The starting design was a nanobody (VHH) that sat against a largely helical face of its target, a helix-turn-helix transcriptional regulator from Gammaproteobacteria. All structures and effects on binding described here are computed estimates, presumably reasonable but not measured.

Target sequence: MRVINTAGTEIRLKSQEVCIIWFLMTGMKPRDISLFLQITEQNVSYYKRKTMKKLQVKNNFEFFSWFRCNRSMFNSEKAESYILKRSEF

Starting design: QWQLVESGGGLVQAGGSLRLSCTASGFTVSRKYMAWYRQTAGNEREWVAFINRGGITGYAKSVKGRFTISRDNAKNTVYLQMNSLKPEDTAVYYCATENDDDSSGFLDHWGQGTPVTVSS

Modelled complex:
Amino acid sequence: MRVINTAGTEIRLKSQEVCIIWFLMTGMKPRDISLFLQITEQNVSYYKRKTMKKLQVKNNFEFFSWFRCNRSMFNSEKAESYILKRSEF
Amino acid sequence: QWQLVESGGGLVQAGGSLRLSCTASGFTVSRKYMAWYRQTAGNEREWVAFINRGGITGYAKSVKGRFTISRDNAKNTVYLQMNSLKPEDTAVYYCATENDDDSSGFLDHWGQGTPVTVSS
Repeated sequence: MRVINTAGTEIRLKSQEVCIIWFLMTGMKPRDISLFLQITEQNVSYYKRKTMKKLQVKNNFEFFSWFRCNRSMFNSEKAESYILKRSEF
Repeated sequence: QWQLVESGGGLVQAGGSLRLSCTASGFTVSRKYMAWYRQTAGNEREWVAFINRGGITGYAKSVKGRFTISRDNAKNTVYLQMNSLKPEDTAVYYCATENDDDSSGFLDHWGQGTPVTVSS
């Protein structure tokens, strides 16, 4: 999925990164995300940090603010199909 | 126009079962990410379970194996079957869904909640 980061640069989010954004923003705890995706909590943290680097957000407030501005991309039918592909982790 | 109405809460003894219902109007539940949350006094809402458009389900560690989310598309209703209830499951239970427009918040549509009390 292609998005504009906070610096105005177009970047590509992989399906794993889209999935992690969605679950974090729905208020799932890292432990529950790790259980559902069958990955470690360290991997959840890794994907979160990697995504935050690509987006150039420094903290959860900036991350959530970026997501609000881009929420419509995550509501599309195509974005939801990325969210559900847990077997691709 | 969009509404979610929870029902089926009540008082139950530990080890008992309840089925919560969340009936939607104004939209089709099978086209939406639907989730259950619960809240105890003085705490933030806690995620419990979800069901998505494709019928994929997920559960919090604290309820996995005891709770089951499902839907009945003909009734436009999502269920939470709660088995082997524990006093720790005492909470107000909410259903929630995503918004189609970019207004505010992440899950923008919530029901009024249905209280569940599990006595020891």

Residues are numbered sequentially along each chain, without an antibody numbering scheme. In CDR1, Y33 lay against target W22. In CDR2, F50 met target F23 and F36, I56 also leaned on target F36, and R53 reached target E77 and E80, forming a salt bridge with the former. In CDR3, D102 rested on target R71, while F106 lay among target W22, M25, T26, F67 and R71, with a backbone hydrogen bond to that arginine.

The framework took part too. Y37 hydrogen-bonded to the backbone of target T26, W47 covered target M28 and D32, and K61 touched target L35 and made a backbone hydrogen bond to target D32.

## F50L

The F50L mutant was predicted to engage the target less strongly than the starting design, which remained the running best. F50 had rested against the rings of target F23 and F36, whereas the leucine mutant could not be placed reliably. Loss of ring-to-ring packing was a plausible cause.

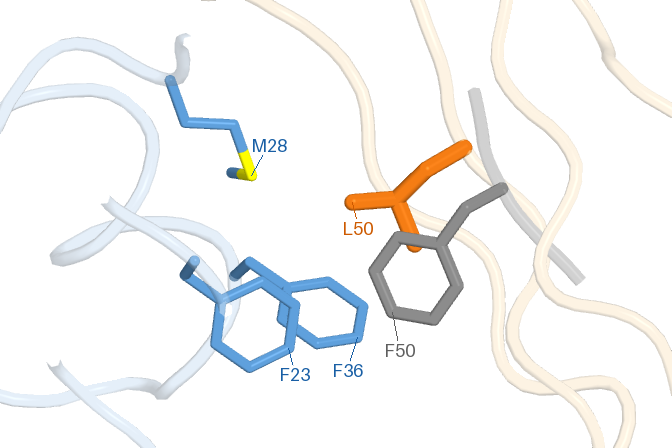
Binder mutation F50L beside target F23, M28 and F36, with the old side chain in gray, the new one in orange and target residues in blue. Throughout, dashed lines are the polar contacts of just the one model drawn; a bond that most other predictions lack is treated as absent in the text.

## F106I

Set against the running best, F106I was far inferior in modelled binding. The phenylalanine had spanned target W22, M25, T26, F67 and R71, and no dependable arrangement emerged with isoleucine. A shorter, branched side chain probably could not cover the same broad patch, despite being hydrophobic.

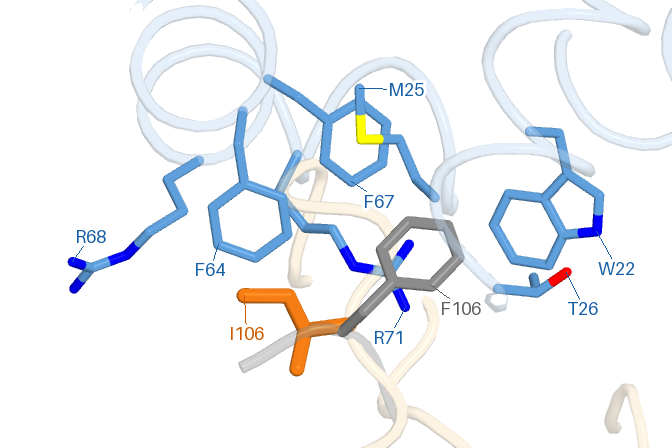
F106I laid onto the earlier design's pose, with target residues including W22, M25, T26, F67 and R71.

## D102P

Taken alone, D102P was expected to tighten binding, and this mutant became the running best. The aspartate had lain against target R71, while proline only grazed target R71 and S72. Elsewhere, binder F50 gained contact with target M28, binder E98 hydrogen-bonded to the backbone of target S76, and a backbone hydrogen bond to target R71 passed from binder F106 to S104. Since proline restricts the backbone, the benefit may have come from shaping CDR3.

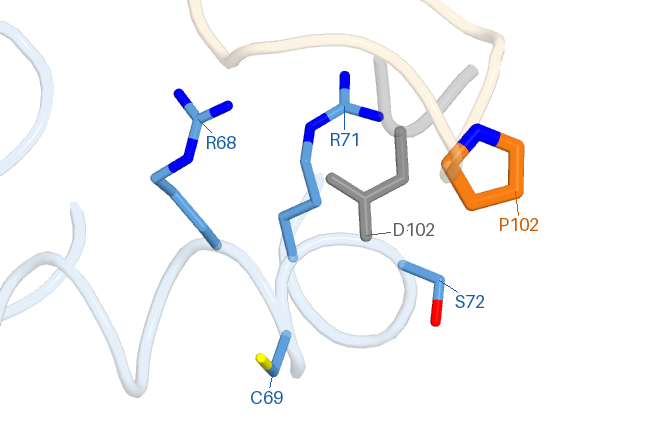
D102P with target R68, C69, R71 and S72.

## N99S

The N99S mutant engaged the target about as strongly as the running best in the prediction, and was not carried forward. Both residues made a backbone hydrogen bond to target R71, an interaction that need not depend on the side chain. Binder E98 lost its hydrogen bonds to target S76 at no evident net cost.

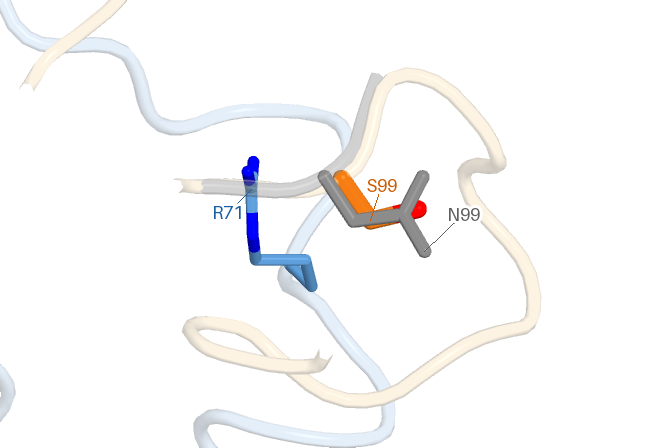
N99S with target R71.

## R53Y

Compared with the running best, R53Y showed inferior computed binding. Arginine had formed a salt bridge with target E77, whereas tyrosine settled against target E80. Binder K64 also lost contact with target L35, and binder D101 and S104 lost backbone hydrogen bonds to target R71. Removing a positive charge beside these glutamates probably contributed, although the more distant losses may have mattered too.

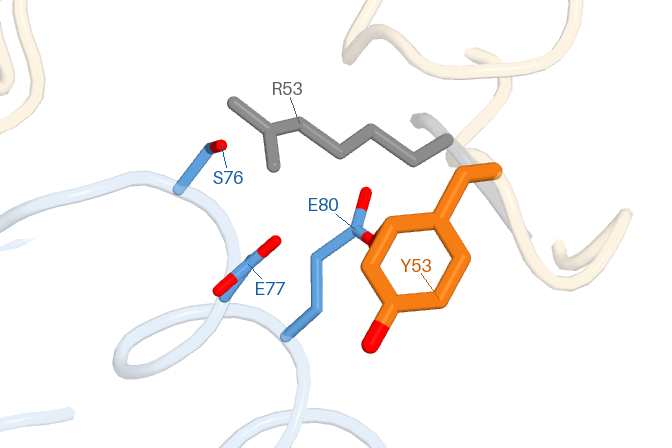
R53Y with target S76, E77 and E80.

## F50W

On its own, F50W was expected to leave binding far looser than in the running best. F50 had fitted against target F23, M28 and F36, but the tryptophan mutant yielded no trustworthy complex. Aromatic character alone was apparently insufficient, and the larger ring system may have been too bulky for the site.

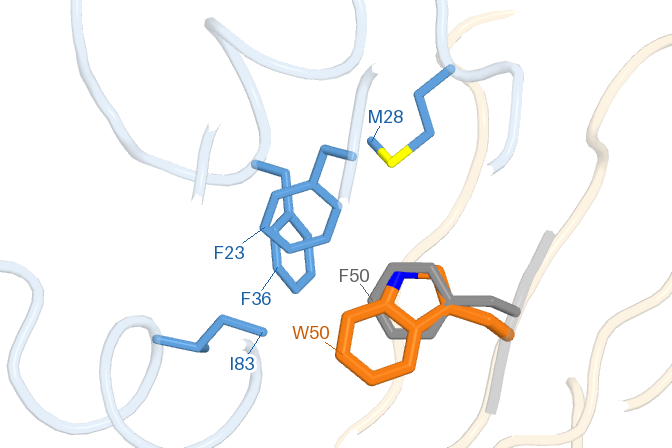
F50W with target F23, M28, F36 and I83.

## L107Y

The L107Y mutant was predicted to engage the target far less strongly than the running best. Leucine had sat against target T26, and with tyrosine the binder's placement became uncertain. A longer, rigid side chain with a polar tip may have been hard to accommodate where CDR3 met the end of a target helix.

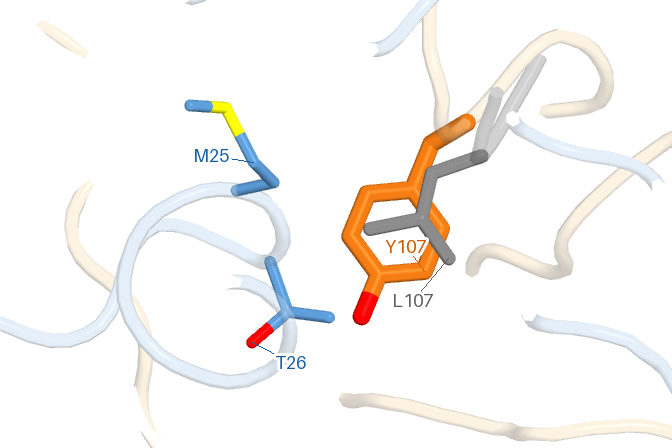
L107Y with target M25 and T26.

## F50V

Against the running best, the modelled binding of F50V was far inferior. The contacts of F50 with target F23, M28 and F36 gave way to a complex too uncertain to interpret. Valine presumably fell short of that hydrophobic surface. Together with leucine and tryptophan, it suggested a site closely matched to phenylalanine.

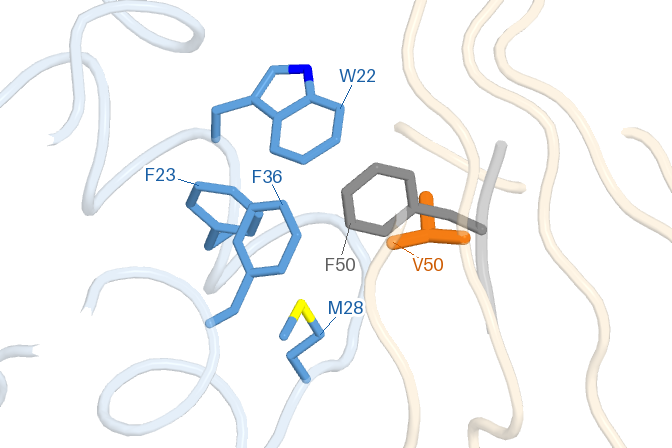
F50V with target W22, F23, M28 and F36.

## F106E

Taken alone, the F106E mutant was expected to bind far less tightly than the running best. F106 had contacted target W22, M25, T26 and F67, and the glutamate mutant had no reliable placement. A carboxylate would be costly to bury on this mostly nonpolar patch. Since isoleucine had also fared badly, the shared problem was more likely the missing ring.

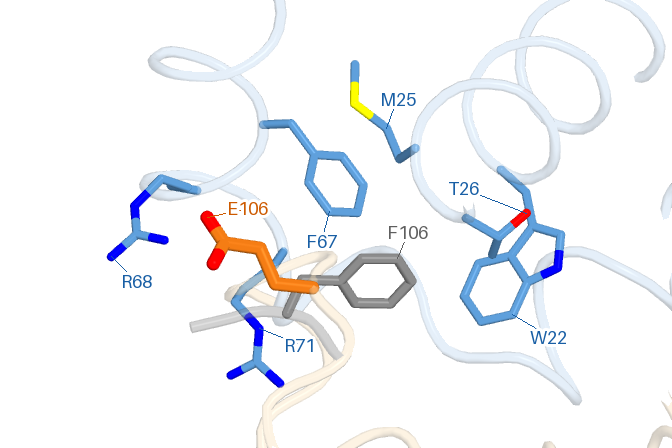
F106E laid onto the earlier design's pose, with target W22, M25, T26, F67, R68 and R71.

## G105D

In the prediction, the G105D mutant engaged the target less strongly than the running best. Glycine and aspartate each only brushed target R71, while binder F106 regained its packing and backbone hydrogen bond with that arginine. These contacts did not explain the decline, though the loop may have needed glycine's backbone freedom.

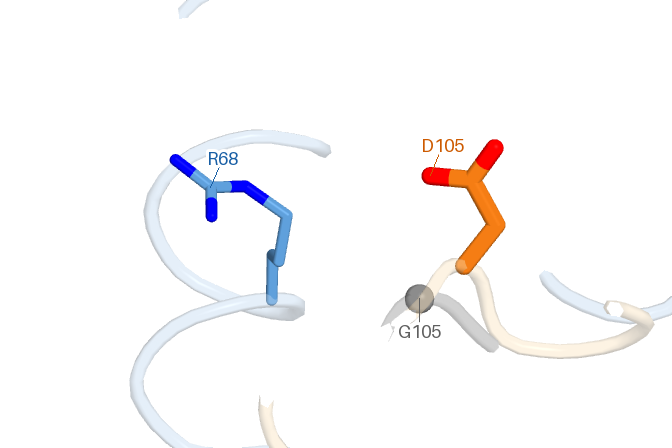
G105D with target R68.

## G58H

Set beside the running best, G58H was far inferior in computed binding. Glycine had lain just within reach of target F36, and the histidine mutant could not be positioned with confidence. The absence of a side chain may have been what allowed CDR2 to approach so closely.

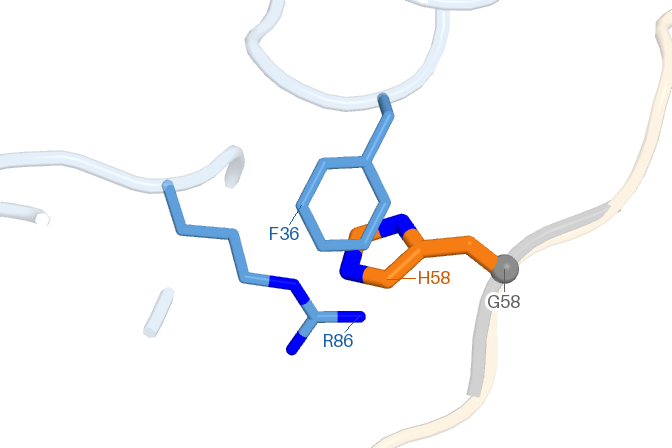
G58H laid onto the earlier design's pose, with target F36 and R86.

## I56L

By prediction, the I56L mutant might well bind as tightly as the running best, and it was not retained. Leucine kept the contact with target F36 and added one with target I83. This hydrophobic spot seemed to accept either isomer, and the extra contact brought no clear advantage.

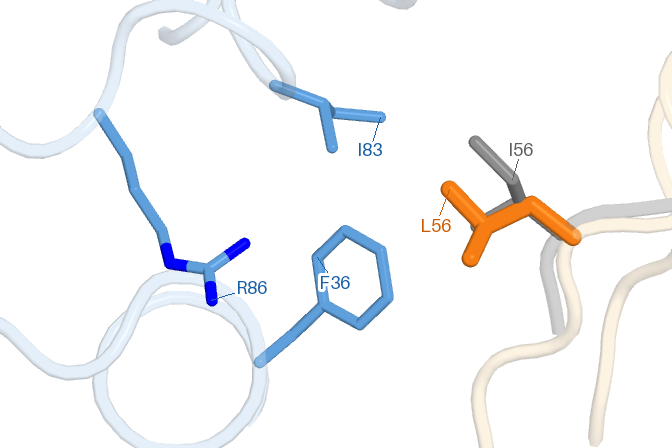
I56L with target F36, I83 and R86.

## N52F

The N52F mutant was predicted to engage the target far more strongly than the running best. Asparagine had packed only against target E80, whereas phenylalanine reached target F23, S76, A79, E80 and I83. The ring appeared to fill a largely nonpolar hollow, outweighing the loss of the backbone hydrogen bond from binder S104 to target R71. The running best now carried N52F+D102P.

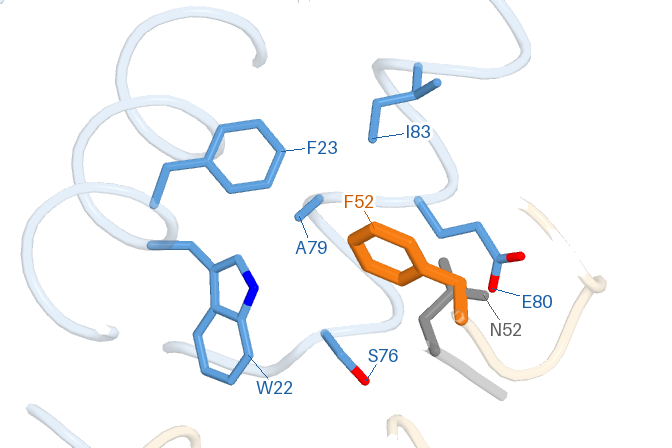
N52F with target W22, F23, S76, A79, E80 and I83.

## T57W

Compared with the new running best, T57W had inferior modelled binding. Tryptophan, like threonine, made only glancing contact with target F36, so its bulk added little to the interface. Binder F106 gained contact with target M25, and nothing in these changes accounted for the weaker result.

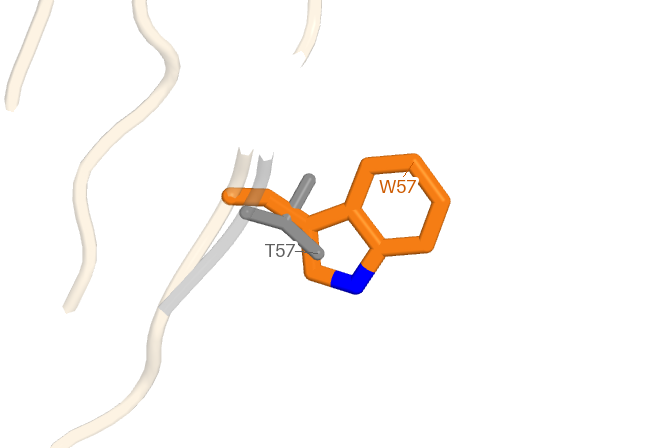
T57W, with no target residue close enough to be drawn.

## S103E

On its own, S103E was expected to leave binding about as tight as in the running best, and it was not kept. Serine had made no consistent target contact, and glutamate only skimmed target R71, without a salt bridge. Binder F106 gained contact with target M25, while binder K61 came near the similarly charged target R31. The position was probably too peripheral for this mutation to matter.

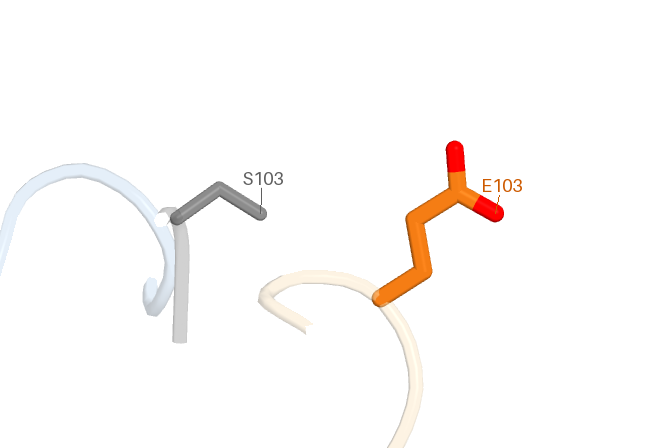
S103E with the old binder laid onto the new pose and no target residue close enough to be drawn.

## Y33I

The Y33I mutant engaged the target far less strongly than the running best in the prediction. Isoleucine still touched target W22 and S76, as tyrosine had, although binder E98 no longer packed against target S76. Keeping the same partners need not preserve the quality of a contact, and a broad aromatic ring may have suited the target's tryptophan much better.

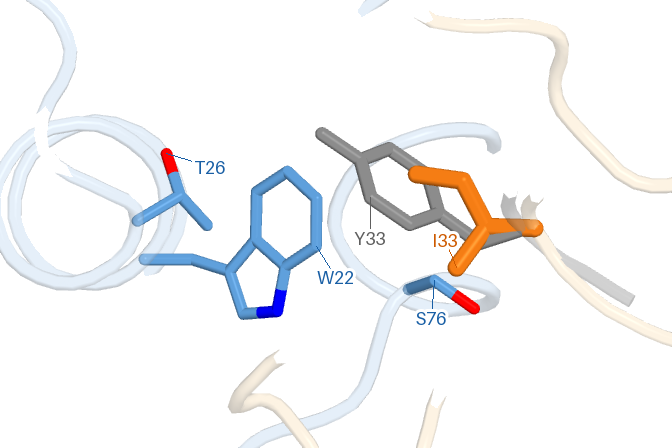
Y33I with target W22, T26 and S76.

## F52D

Set against the running best, F52D was far inferior in computed binding. The ring's contacts with target F23, S76, A79, E80 and I83 were replaced by a negative charge close to target E80. Binder Y33 shifted from target S76 to T26, and binder R53 gained packing against target S76 and E77. Lost nonpolar burial and charge repulsion were the likely causes, consistent with phenylalanine's advantage over asparagine.

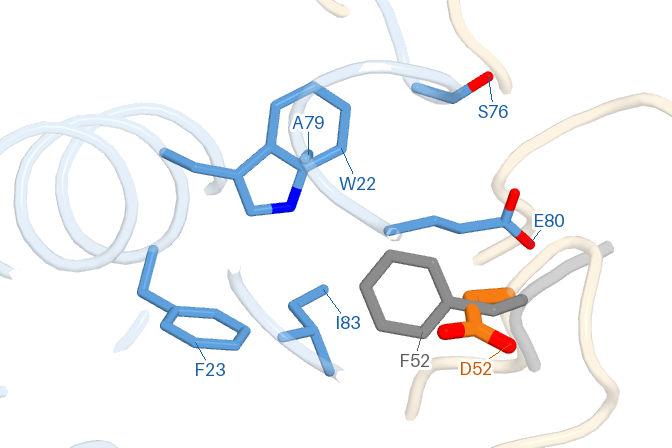
F52D with target W22, F23, S76, A79, E80 and I83.

## F50Y

Taken alone, the F50Y mutant was expected to bind far less tightly than the running best. Tyrosine kept the contacts with target F23, M28 and F36. Binder K61 approached the positive charge of target R31, and binder S104 regained its backbone hydrogen bond to target R71. These changes hardly explained so large a drop, but the added hydroxyl may have been poorly tolerated in a snug, nonpolar site.

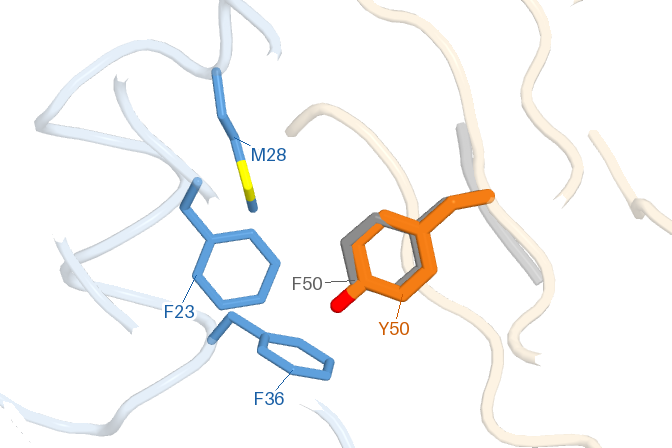
F50Y with target F23, M28 and F36.

## D108L

The D108L mutant was predicted to engage the target more strongly than the running best, and it was carried forward. Aspartate had made no lasting target contact, and leucine only lightly touched target T26. Its neighbours rearranged, however: binder L107 gained target M25 and F67, while binder F106 lost target F67. Replacing the charge with a nonpolar side chain may have helped CDR3 seat L107 on this patch.

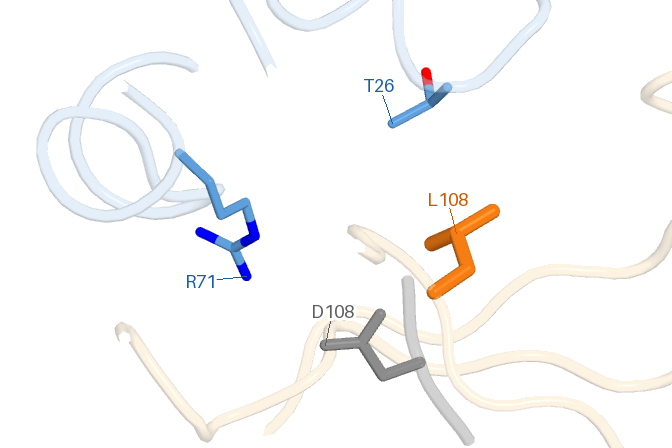
D108L with target T26 and R71.

## The overall best and the target's preferences

The overall best design carried N52F+D102P+D108L. Its predicted binding was far better than that of the starting design, and its interface was modelled with confidence.

Final design: QWQLVESGGGLVQAGGSLRLSCTASGFTVSRKYMAWYRQTAGNEREWVAFIFRGGITGYAKSVKGRFTISRDNAKNTVYLQMNSLKPEDTAVYYCATENDDPSSGFLLHWGQGTPVTVSS

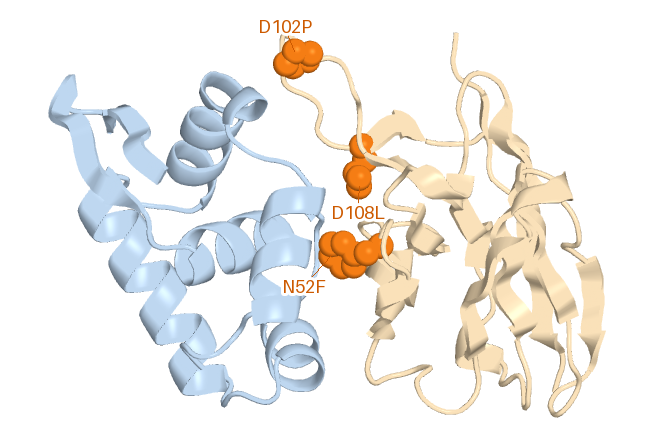
The whole final complex, with the target in pale blue, the binder in pale orange and the side chains of N52F+D102P+D108L as orange spheres.

The predictions favored an aromatic core on the binder: F50 against target F23, M28 and F36, F52 between target F23 and the helix bearing A79 and I83, and Y33 against target W22. Position 50 was especially exacting, with leucine, valine, tryptophan and tyrosine all inferior to phenylalanine. Nearby, position 56 accepted isoleucine or leucine, and position 53 did better with arginine, paired with target E77, than with tyrosine. Framework residues Y37, W47 and K61 remained in the interface, and binder G54 and E98 hydrogen-bonded to target E80 and S76 respectively, but none of these was varied.

In CDR3, the predictions favored proline at 102 and leucine at 108 over aspartate, probably through effects on loop shape. Binder L107 ended up covering target M25, T26, F67 and R71. F106 was no longer among the main contacts in the final complex, but both earlier replacements had been very costly, which argued for keeping its ring.

The changes to avoid, by the same predictions, were removing the rings at binder positions 33, 50, 52 and 106, placing an acid at 52 beside target E80, adding bulky aromatics at 57, 58 or 107, and replacing G105 with aspartate. Overall, they favored closely fitted nonpolar side chains on the target's hydrophobic patches, with a positive charge facing its acidic edge.